# Nanobody design review: a DUF6477 family protein from Shimia

Target, the Shimia DUF6477 family protein (possibly one domain of it): MQDILAKLDRLNRPRLLVRAAKAGATEYARDQDLRRHISHRNLPQYSEALSYLYELENTVDQQRRNGSAAYSIVKHIDLLIAMLGEAQLLRATQSF

Starting nanobody, numbered sequentially along the chain: QVQLVESGGGLVQPGGSLRLSCAASRSISSFLAVGWYRQAPGKERESVASHFRRGLIIYADSVKGRFTISRDNAKNTVYLQMNSLKPEDTAVYYCTTEEPNTFAKSWGQGTQVTVSS

A model of the two together, with the target as the first chain:
Amino acid sequence: MQDILAKLDRLNRPRLLVRAAKAGATEYARDQDLRRHISHRNLPQYSEALSYLYELENTVDQQRRNGSAAYSIVKHIDLLIAMLGEAQLLRATQSF
Amino acid sequence: QVQLVESGGGLVQPGGSLRLSCAASRSISSFLAVGWYRQAPGKERESVASHFRRGLIIYADSVKGRFTISRDNAKNTVYLQMNSLKPEDTAVYYCTTEEPNTFAKSWGQGTQVTVSS
């Protein structure tokens, strides 16, 4: 069984989405940007937030692959930004 | 609820230019993003350009380098400058806005762009 960071490292998405998310993540603000995807008063810890975002992102990516009318590239990129931001924060807790 | 009205479409020869405008009925600075989609006959609707309120701009690969999205918050207007137009750009172009908390999307009625030699 692999941890959430390992699952994220295997995530394969179109280059357009990845580049946009990396650019957007430089300005990631947890209190504002995570709350668009998680509506709790108290934001979860990084690992818990990532697990939730990972499942949500998989659903959104399925919408993209299926050509669903519900798919929004803006929402998808905003979600990927939050995932990258949380992953960076989680990795920071695991460094030397 | 926001009303979006596109204008600036028309018939143009390959290599030509058009500038689309989208007037919004309320402030566009509060949306998470504004943008343009297009739908060609018999094809699925696709994103063309998106402009996030924090400044991030995203283009579809097929239009990158040829199209430029911009916004004027004081005029509540979104623009799409389309240069070097190709027959493949023929479509109905829709202005869109996306709410930050719900991701609810609003659409204009669309403006036809036809690129024909």
């Amino acid at each position: 069984m692999q941890d959430i960071l390992a699952k994220l490292d295997r995530l394969n998405r179109p280059r357009l989405l990845v580049r946009a998310a990396k650019a957007g993540a430089t300005e990631y603000a947890r209190d504002q940007d995570l709350r668009r995807h998680i509506s709790h008063r108290n934001l979860p810890q990084y690992s818990e937030a990532l697990s939730y975002l990972y499942e949500l992102e998989n659903t959104v990516d399925q919408q993209r692959r299926n050509g669903s009318a519900a798919y929004s590239i803006v929402k998808h990129i905003d979600l990927l930004i939050a995932m990258l931001g949380e992953a960076q924060l989680l990795r920071a807790t695991q460094s030397f | 609820q926001v009303q979006l009205v596109e204008s600036g479409g028309g018939l143009v020869q390959p290599g030509g230019s058009l500038r689309l405008s989208c007037a919004a009925s309320r402030s566009i600075s509060s949306f998470l993003a504004v943008g343009w989609y297009r739908q060609a006959p018999g094809k699925e609707r696709e994103s063309v350009a998106s402009h996030f309120r924090r400044g991030l701009i995203i283009y579809a690969d097929s239009v990158k380098g040829r199209f430029t999205i911009s916004r004027d918050n004081a005029k509540n207007t979104v623009y799409l400058q389309m240069n070097s137009l190709k027959p493949e750009d023929t479509a109905v172009y829709y202005c869109t806005t996306e709410e930050p908390n719900t991701f609810a999307k609003s659409w204009g009625q669309g403006t036809q762009v036809t690129v024909s030699s």

All structures and changes in binding described here were predicted by computation, not measured.

## Step 1: F52L/F103R/K105S

The binder's Phe52, in CDR2, packed against target Val74 and Ile77. In CDR3, Phe103 lay against target Arg36, His37, Lys75 and Asp78, and Lys105 grazed Ser72. Predicted binding with F52L/F103R/K105S worsened sharply, and the starting design remained the parent. No reliable pose emerged. Losing both rings, and putting a positive charge beside target Arg36 and Lys75, may have been responsible.

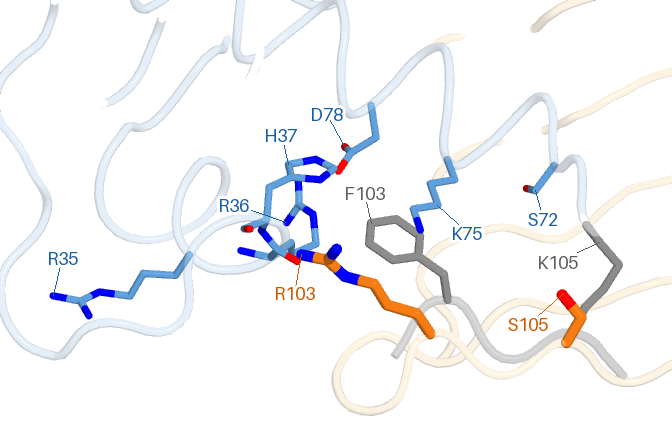
F103R and K105S overlaid on the parent's pose near target Arg36, His37, Ser72 and Lys75, with old side chains gray, new ones orange and target residues blue. Throughout, dashed lines are the polar contacts of just the one model drawn; a bond that most other predictions lack is treated as absent in the text.

## Step 2: L56F/Y59M

In CDR2, Leu56 brushed target Ala20, Ala23, Gly24, Ile77 and Ile81, while Tyr59 just reached target Leu16. Once L56F/Y59M was introduced, the nanobody became a far weaker binder in the prediction. It could not be placed with confidence. A rigid ring may fit this shallow helical surface less well than leucine.

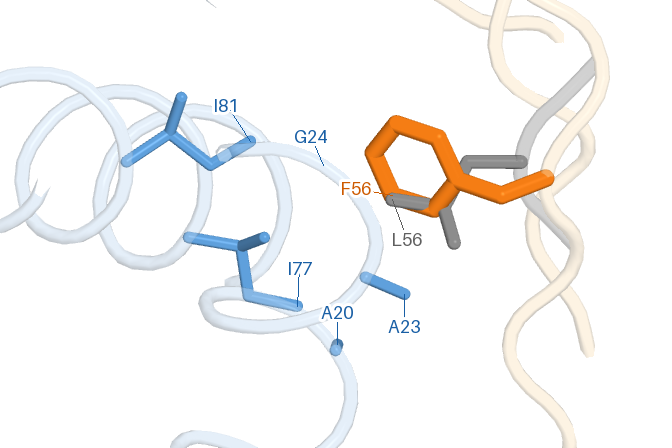
L56F beside target Ala20, Ala23, Gly24, Ile77 and Ile81.

## Step 3: E98T/P100Y

In CDR3, Glu98 hydrogen-bonded to target Ser72 and packed against Val74, and Pro100 skimmed target Arg36. Within the binder, the E98T/P100Y change increased predicted affinity, and this design became the parent.

Thr98 kept the Val74 contact without the hydrogen bond. Tyr100 packed against and hydrogen-bonded to target Arg36, which no longer sat close to the binder's like-charged Arg53 and Arg54. Tyrosine suits arginine by offering both a flat face and a hydroxyl, although either swap could have supplied the gain.

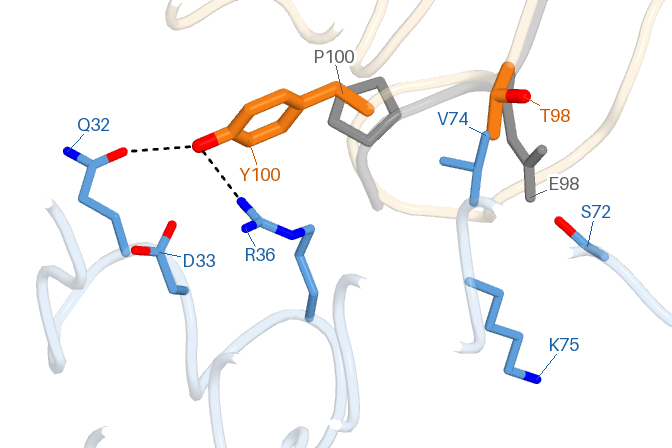
E98T and P100Y with target Arg36, Ser72 and Val74.

## Step 4: R54H/N101E

Arg54, in CDR2, formed a salt bridge with target Asp33 and a hydrogen bond to the Glu27 backbone. Asn101, in CDR3, lightly touched target Arg36. Predicted binding with R54H/N101E deteriorated greatly, with no dependable pose. Histidine, shorter and mostly neutral, probably could not sustain the salt bridge.

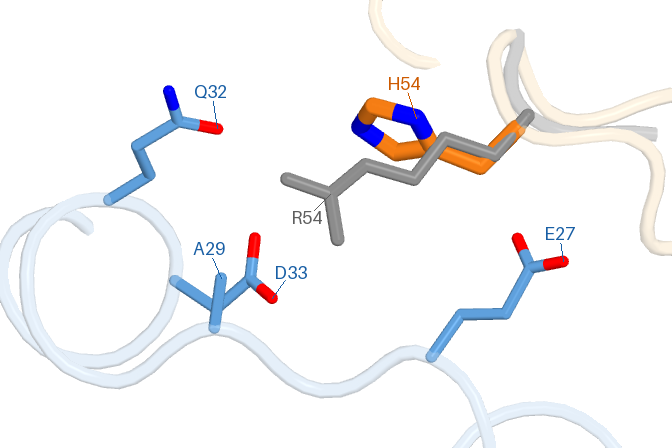
R54H near target Glu27, Gln32 and Asp33.

## Step 5: L56Y/Y59I

Leu56 rested lightly on the target patch around Gly24 and Ile81, and Tyr59 grazed target Leu16. With L56Y/Y59I in place, the nanobody was modelled as a much weaker binder. Tyr56 packed against target Gly24 and Ile81 and Ile59 still grazed Leu16, but the binder's Leu32 lost target Arg36. The larger ring may have nudged the binder out of position.

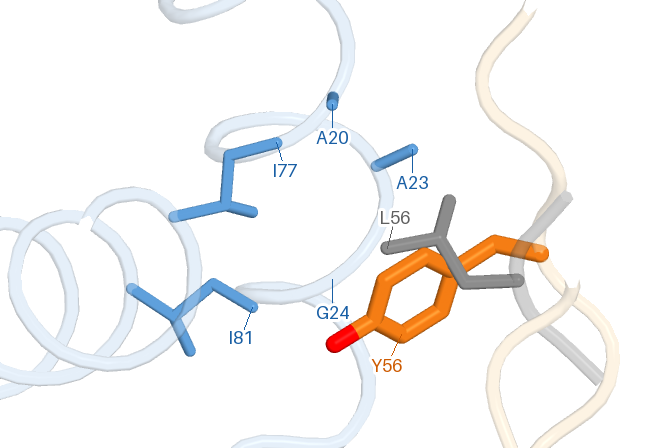
L56Y with target Ala20, Gly24, Ile77 and Ile81.

## Step 6: R54Q/L56F/F103S

These swaps replaced the binder's salt bridge to target Asp33, its light contact near Gly24 and its ring against Arg36 and His37. The R54Q/L56F/F103S change steeply decreased computed affinity. No trustworthy pose was found. Removing a charge and an aromatic contact together offered a plausible cause, but the shares could not be separated.

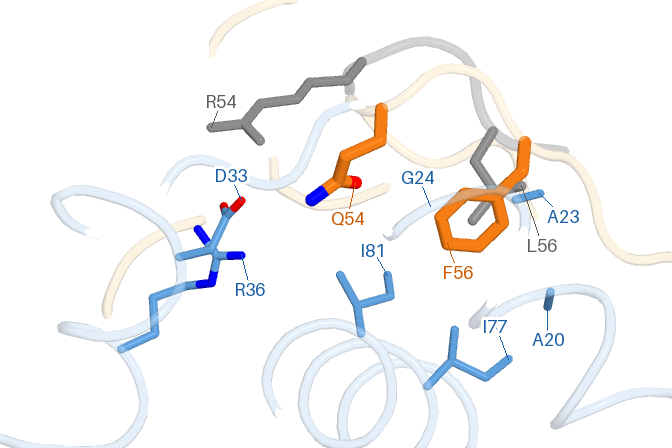
L56F and R54Q near target Gly24, Asp33, Arg36 and Ile81.

## Step 7: L32F/F103Y

Leu32, in CDR1, packed against target Arg36 and Val74, and Phe103 shared the Arg36 contact. Binding with L32F/F103Y was predicted to worsen markedly, and the pose was uncertain. Both swaps added bulk around the same arginine, perhaps more than the site could hold.

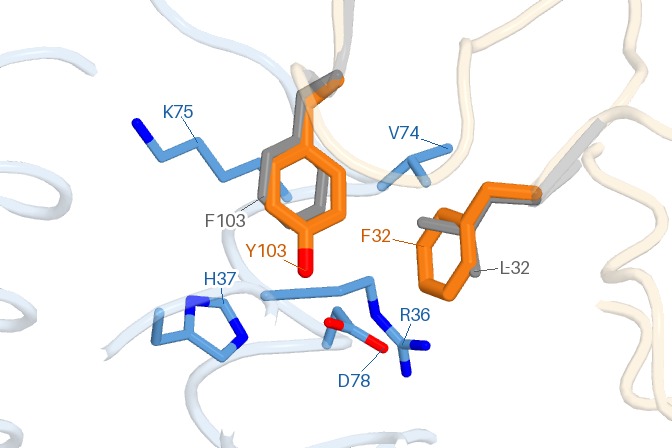
F103Y and L32F overlaid on the parent's pose near target Arg36, His37, Val74 and Asp78.

## Step 8: L56Q/I58N/N101Y

Ile58, in CDR2, packed against target Leu16, Ala20 and Ile77, Leu56 brushed the adjoining surface, and Asn101 skimmed target Arg36. Once L56Q/I58N/N101Y was introduced, the nanobody became a far weaker predicted binder, without a credible pose. Amides at 56 and 58 would shed water to face a nonpolar patch with few hydrogen-bond partners, a likely cost.

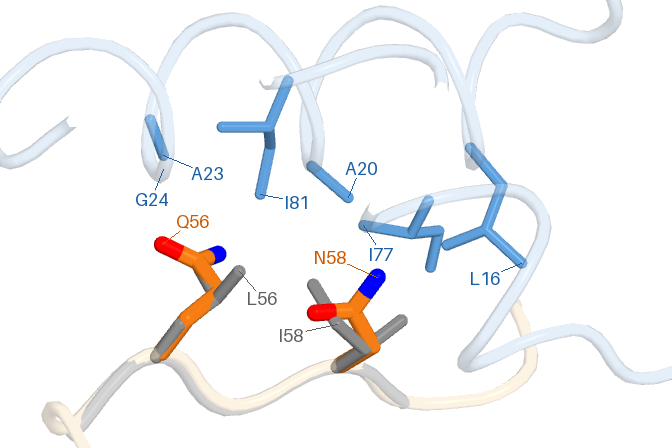
L56Q and I58N overlaid on the parent's pose near target Leu16, Ala20, Ile77 and Ile81.

## Step 9: F52L/N101R

Phe52 spanned target Val74 and Ile77, and Asn101 sat at the edge of target Arg36. Within the binder, the F52L/N101R change decreased predicted affinity.

Leu52 held Val74 but lost Ile77, and Arg101 only grazed target Arg35 and Arg36. The binder's Arg53 gained salt bridges with target Asp33 and Asp78 but also approached Arg36. Thinner packing and crowded positive charges may have outweighed the new bridges.

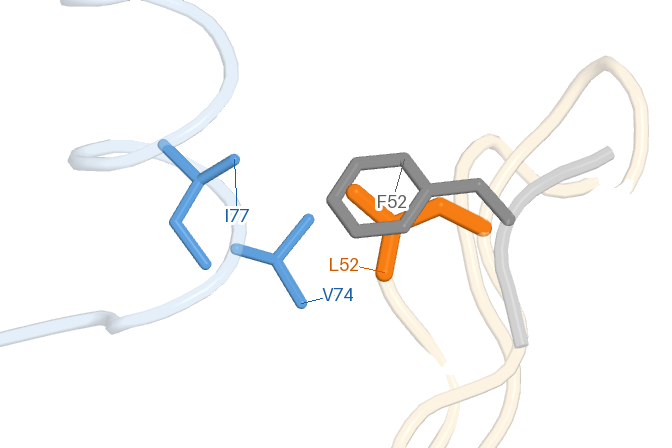
F52L against target Val74 and Ile77.

## Step 10: T98W/Y100E/F103R

Thr98 touched target Val74, Tyr100 bonded to target Arg36, and Phe103 packed beside it. Modelled binding with T98W/Y100E/F103R worsened.

The binder adopted a different pose. Trp98 met target Ile38, His40 and Tyr52, and Glu100 hydrogen-bonded to target Thr59. Arg103 lay against target His37 and Leu56, with backbone hydrogen bonds to Ser39. These contacts apparently did not replace what the original CDR3 had provided.

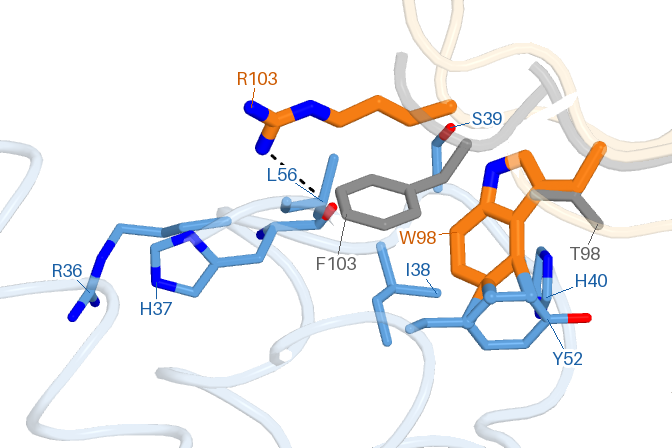
F103R and T98W, with the parent overlaid on the new pose, near target His37, Ile38, Ser39, His40 and Tyr52.

## Step 11: L32F/R54K/Y100F

Leu32 and Tyr100 both contacted target Arg36, while Arg54 engaged target Glu27 and Asp33. Carrying L32F/R54K/Y100F, the nanobody was expected to be a much weaker binder. Its placement was unresolved. Phe100 lacked the hydroxyl for bonding to Arg36 and Phe32 added bulk nearby, either of which could have hurt.

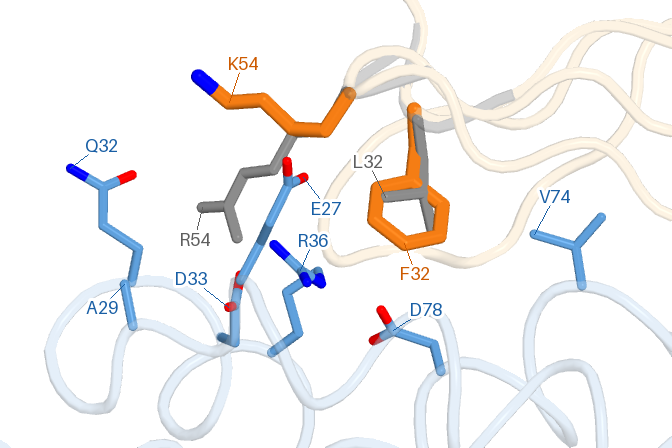
R54K and L32F overlaid on the parent's pose near target Glu27, Asp33, Arg36 and Val74.

## Step 12: R54K/Y59R

Arg54 linked target Asp33 and the Glu27 backbone, and Tyr59 made only glancing contact with target Leu16. The R54K/Y59R change increased the binder's computed affinity and was carried forward.

Lys54 preserved both interactions, and Arg59 still only grazed Leu16, so the contacts did not explain the gain. Lysine could evidently serve at 54, which pointed toward the other swaps as the trouble in step 11.

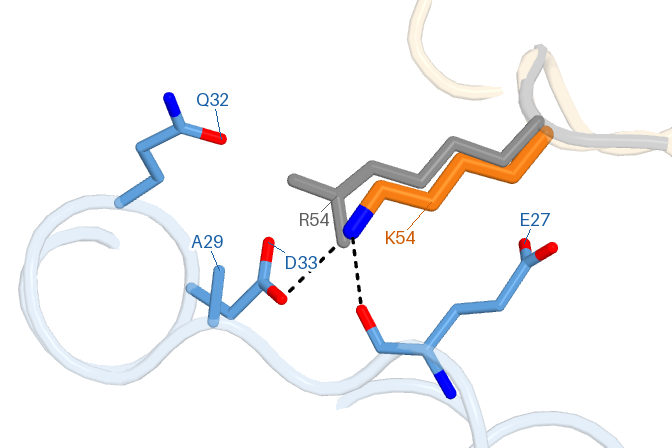
R54K with target Glu27, Gln32 and Asp33.

## Step 13: L32P/F52L

In the new parent, Leu32 packed against target Arg36, Val74 and Asp78, and Phe52 covered Val74 and Ile77. Predicted binding with L32P/F52L fell sharply, leaving no convincing pose. Both swaps shrank side chains around Val74, and proline may also have distorted CDR1.

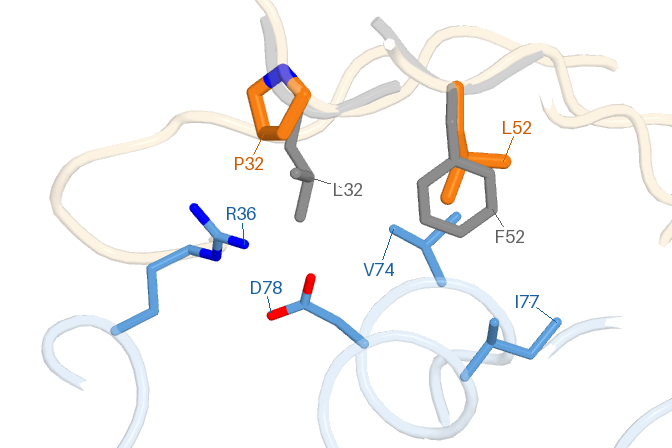
L32P and F52L overlaid on the parent's pose near target Arg36, Val74, Ile77 and Asp78.

## Step 14: S50D/I58V/R59Y

In CDR2, Ser50 skimmed target Ile73 and Val74, Ile58 packed against target Leu16, Ala20 and Ile77, and Arg59 grazed Leu16. Once S50D/I58V/R59Y was introduced, the nanobody became a tighter predicted binder and the next parent.

Asp50 packed against Val74, Val58 kept isoleucine's partners, and the restored Tyr59 stayed peripheral. Closer packing at 50 may have helped, but aspartate is an unusual match for valine, and no swap was isolated.

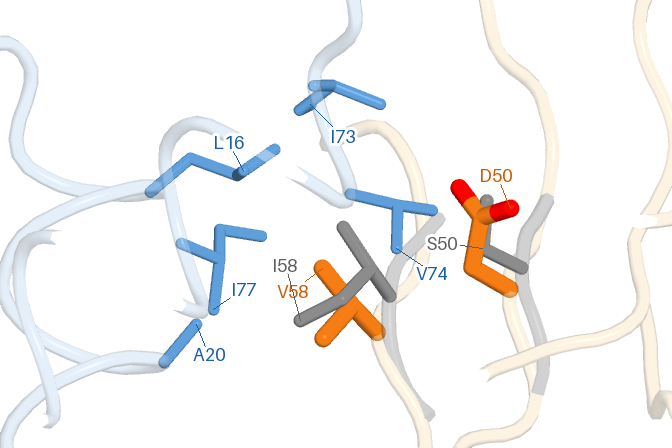
I58V and S50D with target Leu16, Ala20, Ile73, Val74 and Ile77.

## Step 15: L32F/F103Y

The pair from step 7 was tried on the current parent, where Leu32 and Phe103 both touched target Arg36 and Asp78. Within the binder, the L32F/F103Y change greatly decreased predicted affinity.

Phe32 kept leucine's contacts, and Tyr103 hydrogen-bonded to target His37 and Asp78. However, Tyr103 no longer packed against Arg36, and the binder's Tyr100 lost its hydrogen bond to that arginine. The new bonds seemed a poor exchange for the hold on Arg36.

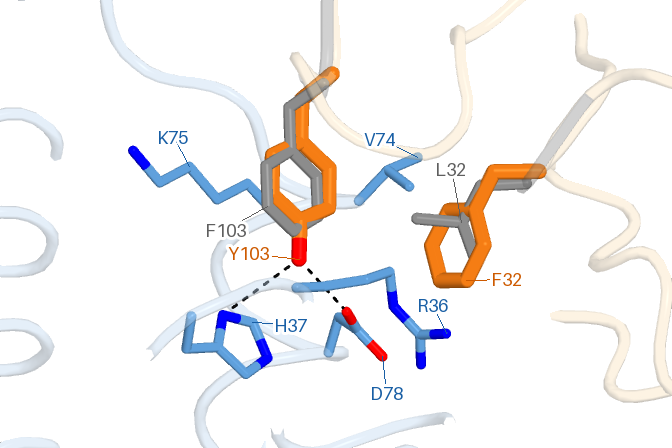
F103Y and L32F with target Arg36, His37, Val74 and Asp78.

## Step 16: F52L/F103Y

Phe52 lay on target Val74 and Ile77, and Phe103 on Arg36, His37, Lys75 and Asp78. Computed binding with F52L/F103Y worsened substantially.

Leu52 lost Ile77. Tyr103 again bonded to His37 and Asp78, but stopped packing against Arg36 and His37. The binder's Lys54 gained packing with target Glu27, while Leu32 lost its Arg36 contact and Tyr100 its hydrogen bond. That bond also vanished in step 15, suggesting that the shared F103Y swap disturbed it.

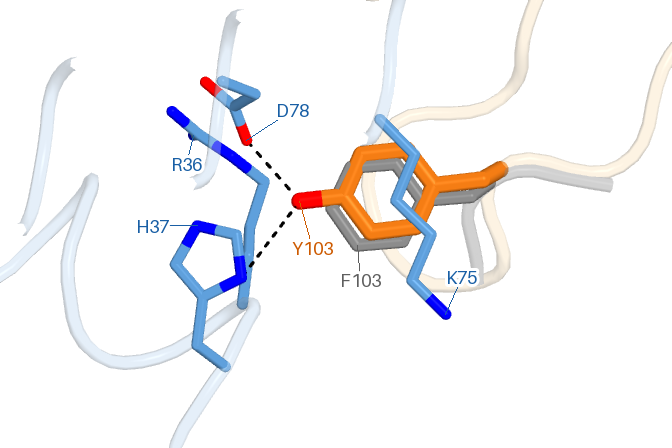
F103Y with target Arg36, His37, Lys75 and Asp78.

## Step 17: K54D/L56V

Lys54 paired with target Asp33 and the Glu27 backbone, and Leu56 brushed the surface around target Gly24. After K54D/L56V was introduced, the nanobody was predicted to be a far weaker binder, with no settled pose. Asp54 would face an acidic neighbourhood, probably turning attraction into repulsion, and valine would have less reach than leucine.

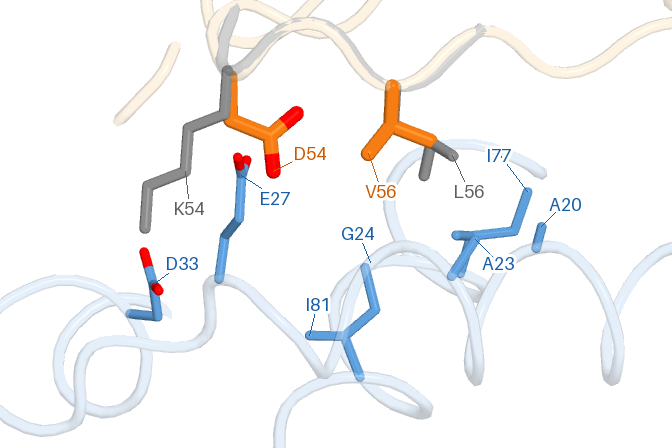
K54D and L56V overlaid on the parent's pose near target Gly24, Glu27, Asp33 and Ile81.

## Step 18: F52R/Y59F

Phe52 covered target Val74 and Ile77, while Tyr59 just reached target Leu16. The F52R/Y59F change strongly decreased modelled affinity.

Arg52 packed against Ile77 and hydrogen-bonded to the Val74 backbone, but no longer packed against that valine, and the binder's Leu32 lost target Asp78. Phe59 still grazed Leu16. Placing a charge on a hydrophobic patch was the likelier problem.

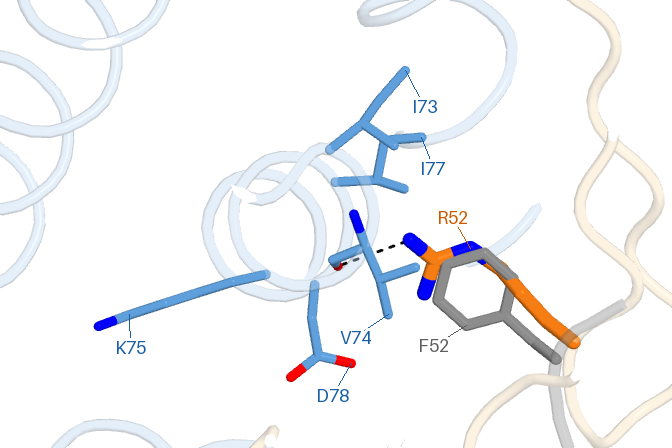
F52R with target Val74, Ile77 and Asp78.

## Step 19: F52W/T98Y

Phe52 and Thr98 both packed against target Val74. Predicted binding with F52W/T98Y became much worse, and no pose could be assigned reliably. Enlarging both side chains probably overfilled the space around the valine.

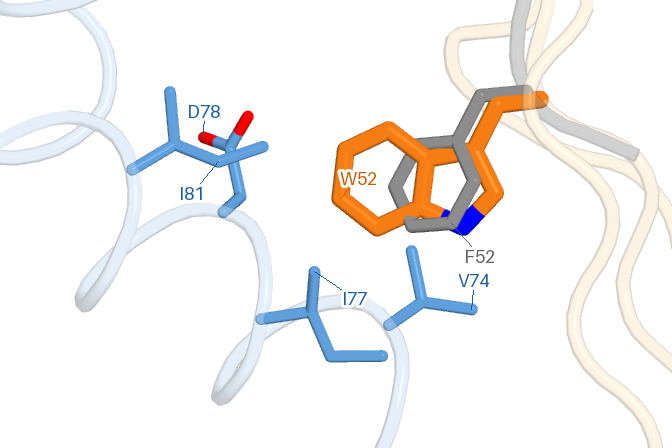
F52W near target Val74, Ile77, Asp78 and Ile81.

## The resulting design

The best design came from step 14 and carried S50D/R54K/I58V/E98T/P100Y. It was predicted to bind far better than the start, with a confidently modelled interface.

Final sequence: QVQLVESGGGLVQPGGSLRLSCAASRSISSFLAVGWYRQAPGKERESVADHFRKGLIVYADSVKGRFTISRDNAKNTVYLQMNSLKPEDTAVYYCTTTEYNTFAKSWGQGTQVTVSS

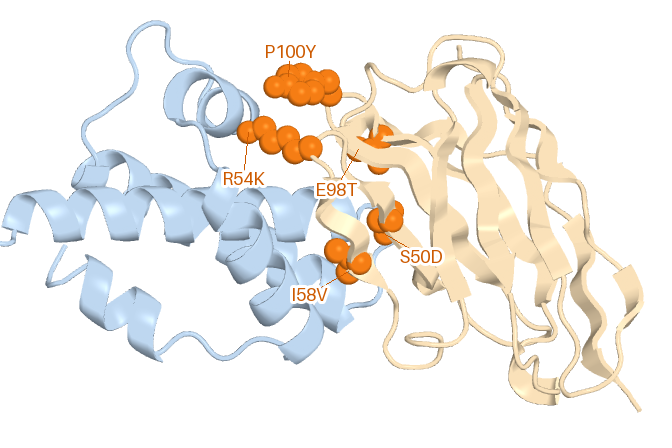
The final complex, with the target pale blue, the binder pale orange and side chains that differ from the start as orange spheres.

## What the target wants from a binder

The predictions favored close, mostly nonpolar packing on the target helix bearing Val74 and Ile77. The binder's Leu32, Ala33, Asp50, Phe52 and Thr98 surrounded Val74, while Val58 covered target Leu16, Ala20 and Ile77. Position 58 accepted either valine or isoleucine. Every variant that replaced Leu32, Phe52 or the lightly touching Leu56 fared worse, though swaps always came in combination, so individual preferences remain inferences.

Around target Arg36, the predictions favored tyrosine at binder position 100 for packing and hydrogen bonding, with phenylalanine at 103 also reaching target His37, Lys75 and Asp78. Position 54 called for a long, positive side chain, lysine or arginine, to engage target Asp33 and the Glu27 backbone. In the framework, Asp61 formed a salt bridge with target Arg19, with the binder's like-charged Lys64 nearby, but neither position was varied.

The predictions disfavored large rings crowding Val74, polar groups at 52, 56 and 58, loss of the positive charge at 54, and extra positive charge near Arg36. New hydrogen bonds or salt bridges did not rescue designs that gave up existing packing.